# Mutations in a minibinder against a Symmachiella helix-turn-helix domain protein

The target is a helix-turn-helix domain protein from Symmachiella, possibly one domain of a longer chain. The binding site combines a helix, an acidic loop and a β-sheet face. A 63-residue minibinder covers it with its N-terminal loop and helices 1 and 3.

Target sequence: MKTYEFTLFIDGMTESTDEFANAMFEAGCDDGTCGSSCGRVFIAFDREADSFLEAVLSAISDVHRGGYQVWRIDEADQVTQSDIARRLSVSRQMVHQYVSGQRGPGDFPPPMSDTKSGQKLWSWGEVAEWLHVNNFLDEEIVEQSSIINVINSFLSIRREEGLKPQLVKTIRKAVLS

Starting binder: MEREWDPRFFRLIQQRLFDRHYAGVFSPEEREEFLRIAAGSSAERFRKARREVREKFRERLRQ

In silico complex, binder last:
Amino acid sequence: MKTYEFTLFIDGMTESTDEFANAMFEAGCDDGTCGSSCGRVFIAFDREADSFLEAVLSAISDVHRGGYQVWRIDEADQVTQSDIARRLSVSRQMVHQYVSGQRGPGDFPPPMSDTKSGQKLWSWGEVAEWLHVNNFLDEEIVEQSSIINVINSFLSIRREEGLKPQLVKTIRKAVLS
Amino acid sequence: MEREWDPRFFRLIQQRLFDRHYAGVFSPEEREEFLRIAAGSSAERFRKARREVREKFRERLRQ
Repeated sequence: MKTYEFTLFIDGMTESTDEFANAMFEAGCDDGTCGSSCGRVFIAFDREADSFLEAVLSAISDVHRGGYQVWRIDEADQVTQSDIARRLSVSRQMVHQYVSGQRGPGDFPPPMSDTKSGQKLWSWGEVAEWLHVNNFLDEEIVEQSSIINVINSFLSIRREEGLKPQLVKTIRKAVLS
Repeated sequence: MEREWDPRFFRLIQQRLFDRHYAGVFSPEEREEFLRIAAGSSAERFRKARREVREKFRERLRQ
């Protein structure tokens, strides 16, 4: 059993309350630390579990049982070269060498966004997979990124179903047929 | 993005832990000392302090 660190943002809450804290305690979130960022409340967990997936799913379940909704797991998939360097604990110069093809096999993932603004963003999921395939990163990190991306996609769709259920139904039928 | 940690949330959760899960294991003085140490807004301090108290609790149950 390991301790997993991750943060959940809470839907529809701009500041923590005593009611929220009591509900989180009763629901089993006593391994969490609360704060706020840009008007959104979050809980940073130190969750003991047998896997990252079990840790995150149990925490989401606990928050929901406490009467609150999870907005998303805190990990940005859109990253700059500086973000990549920070996550890998390497220099920005080394990341640039991978991006330019001076280092590695030369097939680094292309950026996600338009380059006209002068700032390029990559998908961390794509970068992590590339690093793993080329033996620069453990599979566990790639799996965690995939888990986060899948869960956040479901949470986003659930929110839209609550807001515009007929639109989501129509789109799902066409896109996922 | 800059994060603002909530020491009141932390204090409430820890007080509930002392009253329920850790009931009878720590003196009132030990509880106040823990809460005083974790009074800052640093997540690192909150997490470390919570971990230390949990480990002390587990040690005392083994005795």

All structures and binding effects here are computed, and none has been tested experimentally. Each variant is compared with the template, the best design up to that point. All mutations are in the binder.

## I13L and R58H

In helix 1, Ile13 packs against target Phe25 and Asp30; in helix 3, Arg58 forms a salt bridge with target Glu48. Once I13L and R58H are introduced, the predicted interaction weakens sharply. No reliable pose emerges, so the cause is uncertain, although a mostly neutral histidine would pair poorly with glutamate.

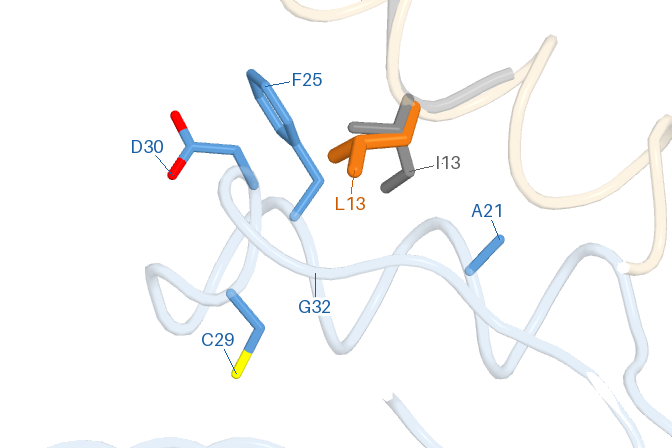
I13L overlaid on the template pose near target Phe25 and Asp30, with the old side chain gray, the new one orange and target residues blue. Here and below, any dashes link polar atoms that lie close in one sampled model; the description keeps to bonds found in a majority of the models.

## R16H and L17H

Arg16 and Leu17 of helix 1 both rest on target Phe25, the arginine also hydrogen-bonding to Asn22 and the leucine touching Asp30. The pair R16H and L17H greatly destabilizes the modeled complex. Its pose is uncertain, but shorter reach at 16 and greater polarity at 17 may leave Phe25 poorly covered.

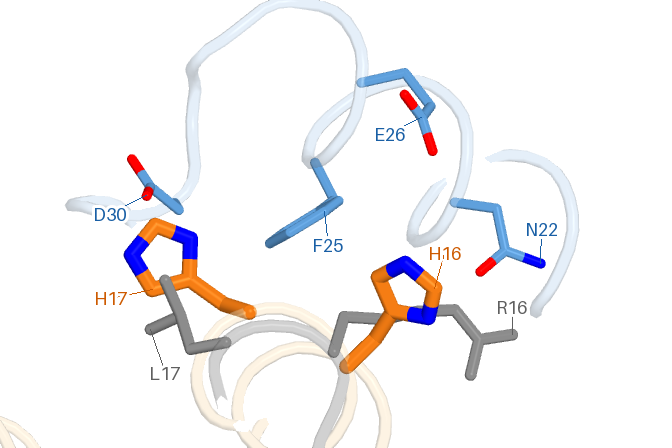
R16H and L17H overlaid on the template pose near target Asn22, Phe25, Glu26 and Asp30.

## L12M and R58Q

Leu12 in helix 1 packs against target Asp18 and Ala21, and Arg58 pairs with target Glu48. In the L12M/R58Q variant, the predicted interaction is much weaker. Met12 keeps the same partners, but Gln58 makes no lasting contact and binder Arg8 loses its salt bridge to target Asp18. Lost charge pairing is a plausible cause.

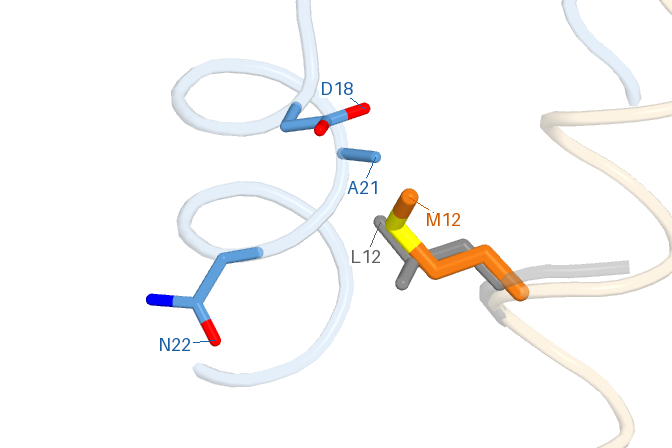
L12M beside target Asp18, Ala21 and Asn22.

## E4Q and R20L

Glu4 in the N-terminal loop forms a backbone hydrogen bond with target Ser36. Arg20 in helix 1 lies on target Phe25 and pairs with Glu26. Following E4Q and R20L, the complex is predicted to be far less stable. No dependable pose results, though leucine's inability to form a salt bridge may contribute.

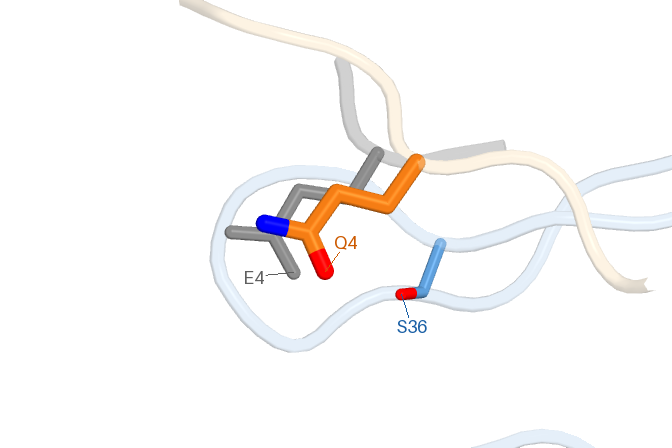
E4Q beside target Ser36.

## R8M and R50F

Arg8 in helix 1 pairs with target Asp18. Arg50 in helix 3 pairs with target Asp46 and hydrogen-bonds to Thr33 and the backbone of Asp31 and Gly32. The computed change in binding for R8M with R50F is a large decrease. The model cannot place the binder confidently, perhaps because neither nonpolar replacement can satisfy these polar groups.

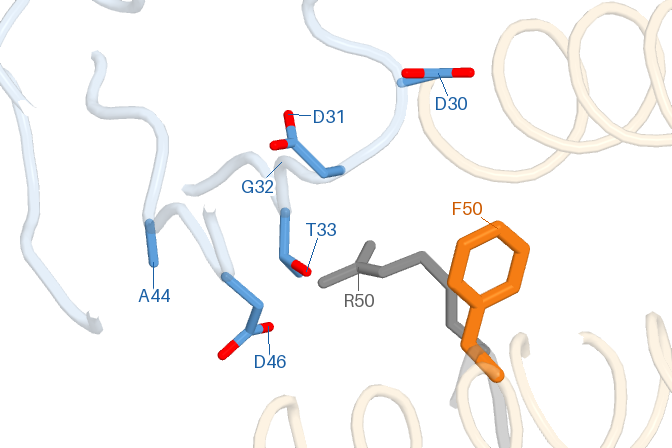
R50F overlaid on the template pose near target Asp31, Gly32, Thr33 and Asp46.

## L12I and S41G

Leu12 contacts target Asp18 and Ala21, while Ser41 sits in a binder loop with no persistent target contact. With L12I and S41G introduced, the predicted interaction strengthens. Ile12 keeps the same partners, Gly41 stays off the interface, and binder Arg47 stops packing against target Asp46. These contacts do not explain the gain. This variant becomes the template.

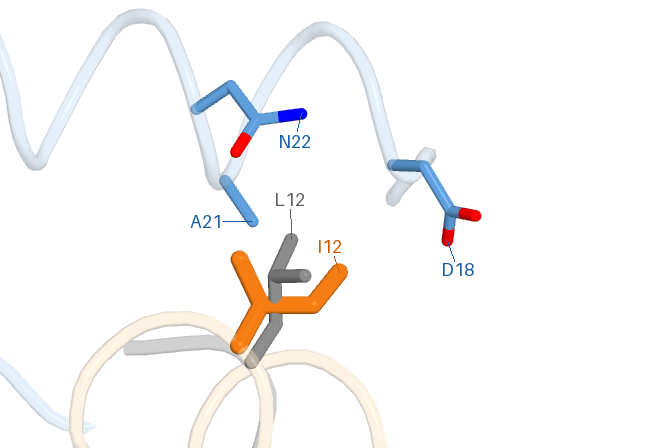
L12I beside target Asp18, Ala21 and Asn22.

## M1S and R50L

The N-terminal Met1 grazes target Ser37 and Cys38, while Arg50 bonds to target Asp31, Gly32, Thr33 and Asp46. Together, M1S and R50L destabilize the modeled complex. Ser1 makes no stable contact, and Leu50 only brushes target Asp30 and Asp31. Losing the arginine's polar network probably outweighs new contacts from binder Phe9 to target Thr33 and binder His21 to target Asp30.

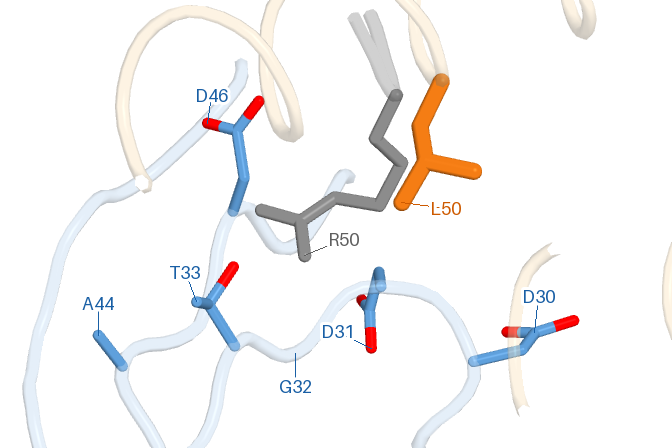
R50L near target Asp30, Asp31, Thr33 and Asp46.

## E4H and H21K

Glu4 binds target Ser36 through its backbone, and His21 in helix 1 packs on target Phe25. In the E4H/H21K variant, the predicted interaction is stronger. His4 retains the backbone bond, and Lys21 forms a salt bridge with target Asp30. Both mutations reduce the binder's negative charge or add positive charge, which may suit this acidic site, although binder Glu55 now lies near the like-charged target Glu48. Both are carried forward.

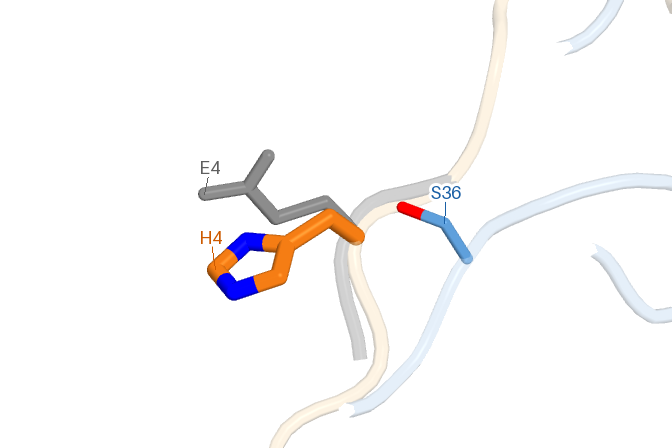
E4H beside target Ser36.

## I13M and F18L

Ile13 packs against target Phe25 and Asp30; Phe18, also in helix 1, has no steady target partner. Following I13M and F18L, the modeled complex is more stable. Met13 additionally reaches target Met24, while Leu18 stays off the interface. Binder Phe9, Lys21 and Arg50 gain packing against target Gly32, Phe25 and Asp30, respectively. The long, flexible methionine may fill this hydrophobic patch better, though its effect is not isolated. This variant is the new template.

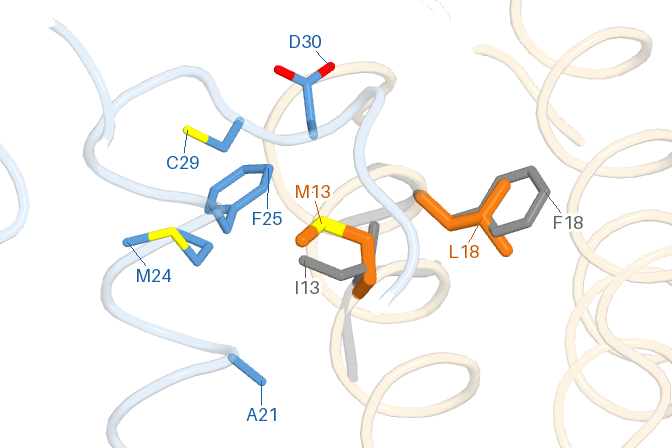
I13M and F18L, shown with target Met24, Phe25 and Asp30.

## E2H and W5I

In the N-terminal loop, Glu2 lightly touches target Ser36 and Ser37, and Trp5 covers target Thr33, Cys34, Phe42 and Ala44. Predicted binding decreases steeply with E2H and W5I. His2 remains peripheral, Ile5 retains only Thr33 and Phe42, and binder Arg3 lets go of target Thr7. Isoleucine is probably too small to replace the indole across the sheet.

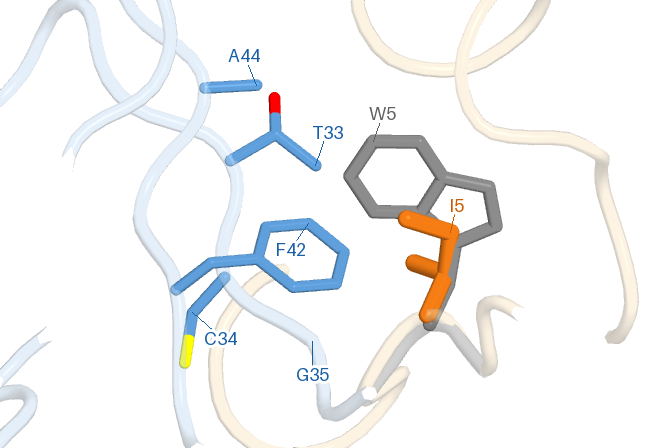
W5I near target Thr33, Cys34, Phe42 and Ala44.

## M13Q and R50A

Met13 packs against target Met24, Phe25 and Asp30, and Arg50 bonds to the target's Asp30–Thr33 stretch and Asp46. Once M13Q and R50A are introduced, the computed interaction weakens greatly. Gln13 merely skims target Ala21 and Phe25, and Ala50 has no stable partner. Binder Arg51 picks up target Asp46, apparently too little to offset the lost packing and hydrogen bonds.

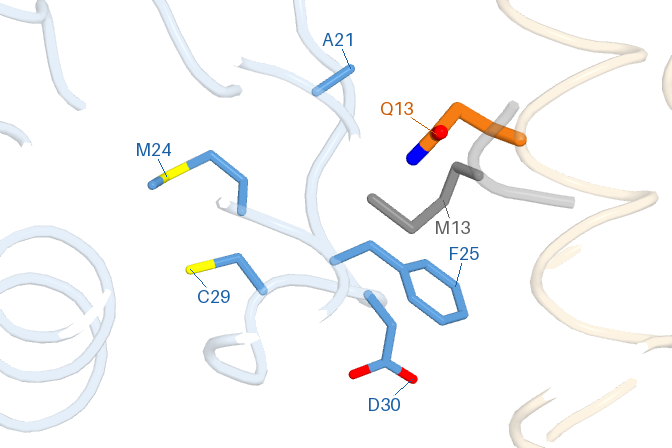
M13Q near target Ala21, Met24, Phe25 and Asp30.

## F9Y and F46L

Phe9 in helix 1 sits between the target's helix (Phe20, Ala21, Met24) and strand (Gly32–Cys34). Phe46 in helix 3 packs on target Thr33. Combining F9Y and F46L strongly destabilizes the modeled complex. Tyr9 hydrogen-bonds to the Cys34 backbone but loses Phe20, Met24 and Gly32, and Leu46 hardly reaches Thr33. The hydroxyl may keep the ring from seating in this nonpolar pocket.

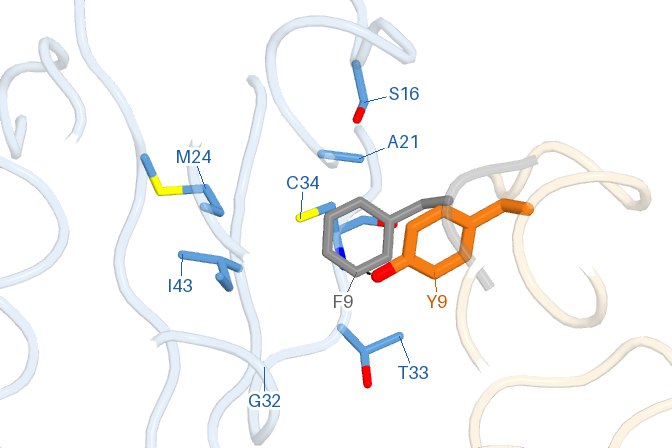
F9Y among target Ala21, Met24, Thr33 and Cys34.

## D6I and K21W

Asp6 in the N-terminal loop hydrogen-bonds to target Ser16 and, through its backbone, to Cys34. Lys21 touches target Phe25 and pairs with Asp30. In the D6I/K21W variant, the predicted interaction is far weaker. No trustworthy pose is available, but the new side chains could not preserve the Ser16 bond or the Asp30 salt bridge, which may explain the loss.

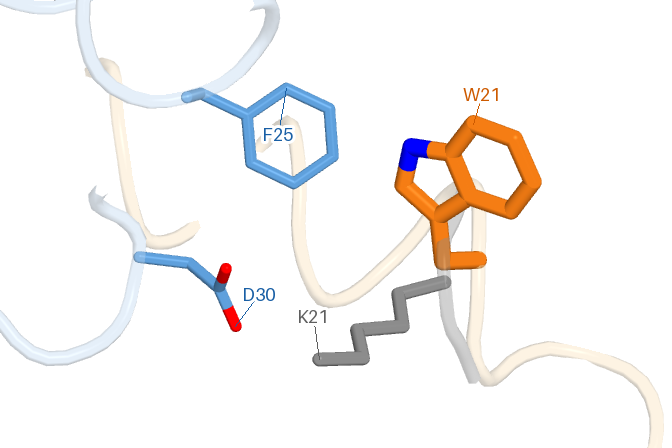
K21W overlaid on the template pose near target Phe25 and Asp30.

## R3L and L17N

Arg3 in the N-terminal loop hydrogen-bonds to target Thr7, packs on Phe42 and pairs with Asp74. Leu17 contacts target Phe25 and Asp30. Following R3L and L17N, the complex is expected to be much less stable. Leu3 keeps only Phe42, and Asn17 only Asp30. Each position seems to lose the chemistry it needs: charge at 3 and nonpolar surface at 17.

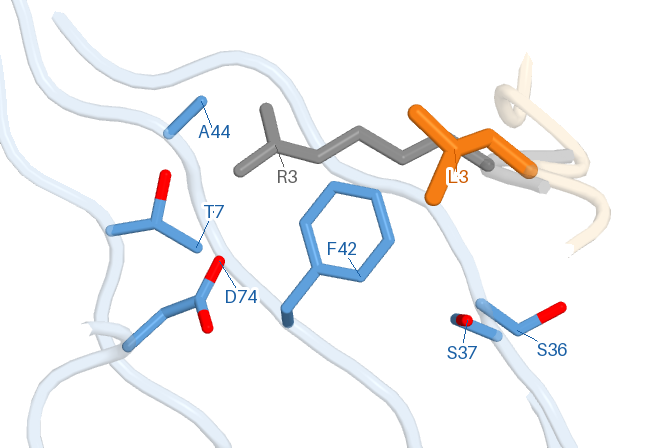
R3L near target Thr7, Phe42 and Asp74.

## F9L and R47Q

Phe9 fills the pocket between the target's helix and strand, and Arg47 in helix 3 pairs with target Glu5 and Asp46 and touches Thr33. The computed effect of F9L with R47Q is a decrease in binding. Leu9 only grazes target Asp18 and Ala21, while Gln47 trades its salt bridges for a hydrogen bond to Thr33. Binder Asp6 also loses its bonds to target Ser16 and Cys34, suggesting that an underfilled pocket loosens the adjoining loop.

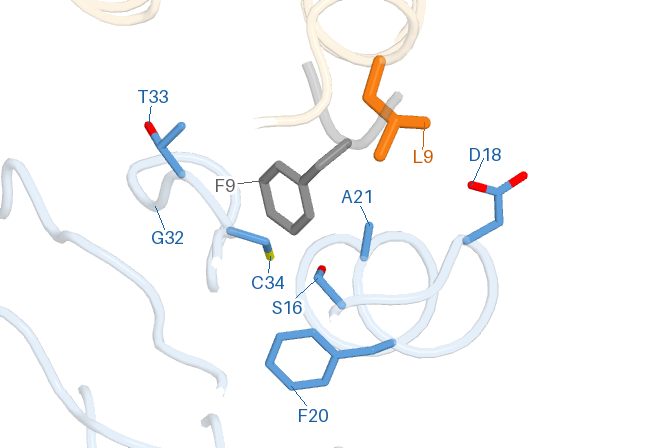
F9L near target Asp18, Phe20, Ala21 and Cys34.

## W5F and A43E

Trp5 spans target Thr33, Cys34, Phe42 and Ala44, and Ala43 in helix 3 just touches target Thr33. With W5F and A43E in place, the predicted interaction weakens markedly. Phe5 holds only Thr33, Glu43 brushes Ala44, and binder Phe9 and Phe10 lose contact with Thr33. A smaller ring appears insufficient, and added negative charge may also be unfavorable.

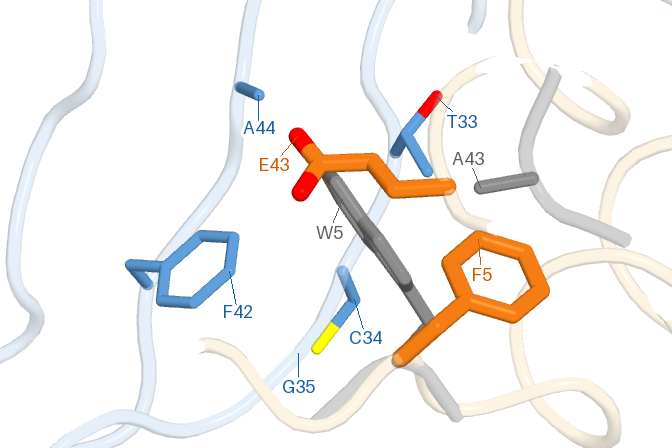
W5F and A43E near target Thr33, Phe42 and Ala44.

## R3N and R20E

Arg3 engages target Thr7, Phe42 and Asp74, while Arg20 engages target Phe25 and Glu26. Introducing R3N and R20E severely destabilizes the modeled complex. Asn3 touches Phe42 and hydrogen-bonds to target Ser37, and Glu20 stays on Phe25, but both original salt bridges disappear. Binder Arg16 takes over Glu26, evidently without making up for the lost positive charge.

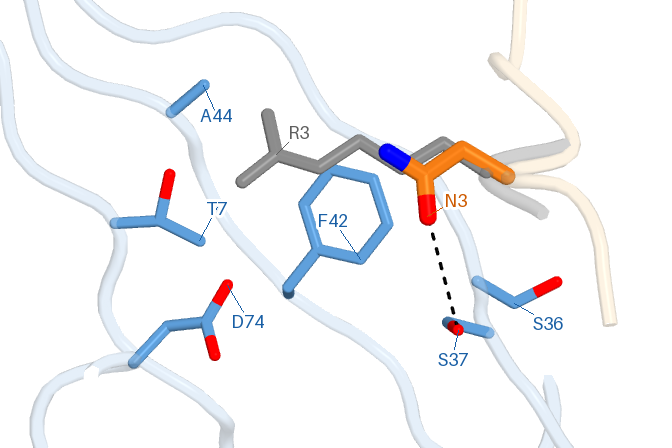
R3N near target Thr7, Ser37, Phe42 and Asp74.

## Final design

The best design is the I13M/F18L variant, which also carries L12I, S41G, E4H and H21K. Its predicted binding is far better than that of the starting binder, and its interface is modeled with confidence.

Final binder: MERHWDPRFFRIMQQRLLDRKYAGVFSPEEREEFLRIAAGGSAERFRKARREVREKFRERLRQ

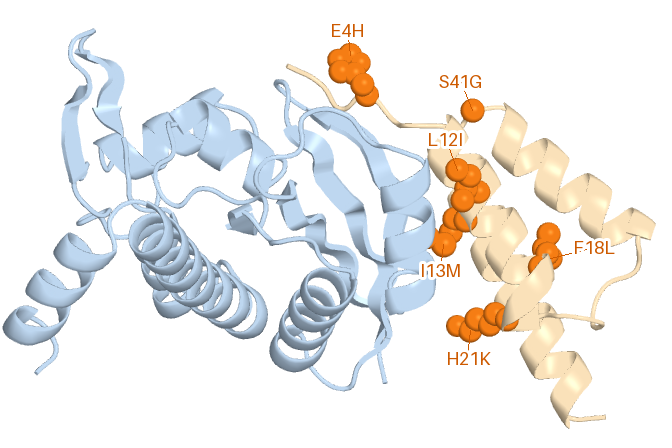
The final complex, with the target pale blue, the binder pale orange and side chains that differ from the start as orange spheres.

## What the predictions favor

Mutations were tested in pairs, so individual preferences are inferences. The models favor a hydrophobic center, with binder Trp5 spread over the target's sheet and Phe9 in the pocket by target Phe20 and Met24. Binder Ile12 lies against target Ala21, and Met13 and Leu17 cover target Phe25. Binder residues 4 and 6 add backbone hydrogen bonds to target Ser36 and Cys34.

Around this center, the predictions favor long, positive side chains. Binder Arg3, Arg8, Arg20 and Lys21 meet target Asp74, Asp18, Glu26 and Asp30, respectively. In helix 3, binder Arg47 and Arg50 engage target Asp46, with Arg50 also binding the acidic loop's backbone, while Arg54 and Arg58 reach target Glu48.

The changes to avoid, on these predictions, are smaller side chains at binder positions 5 and 9, a hydroxyl at 9, polar residues at 13 and 17, and neutralizing or reversing the charges that face the target's carboxylates.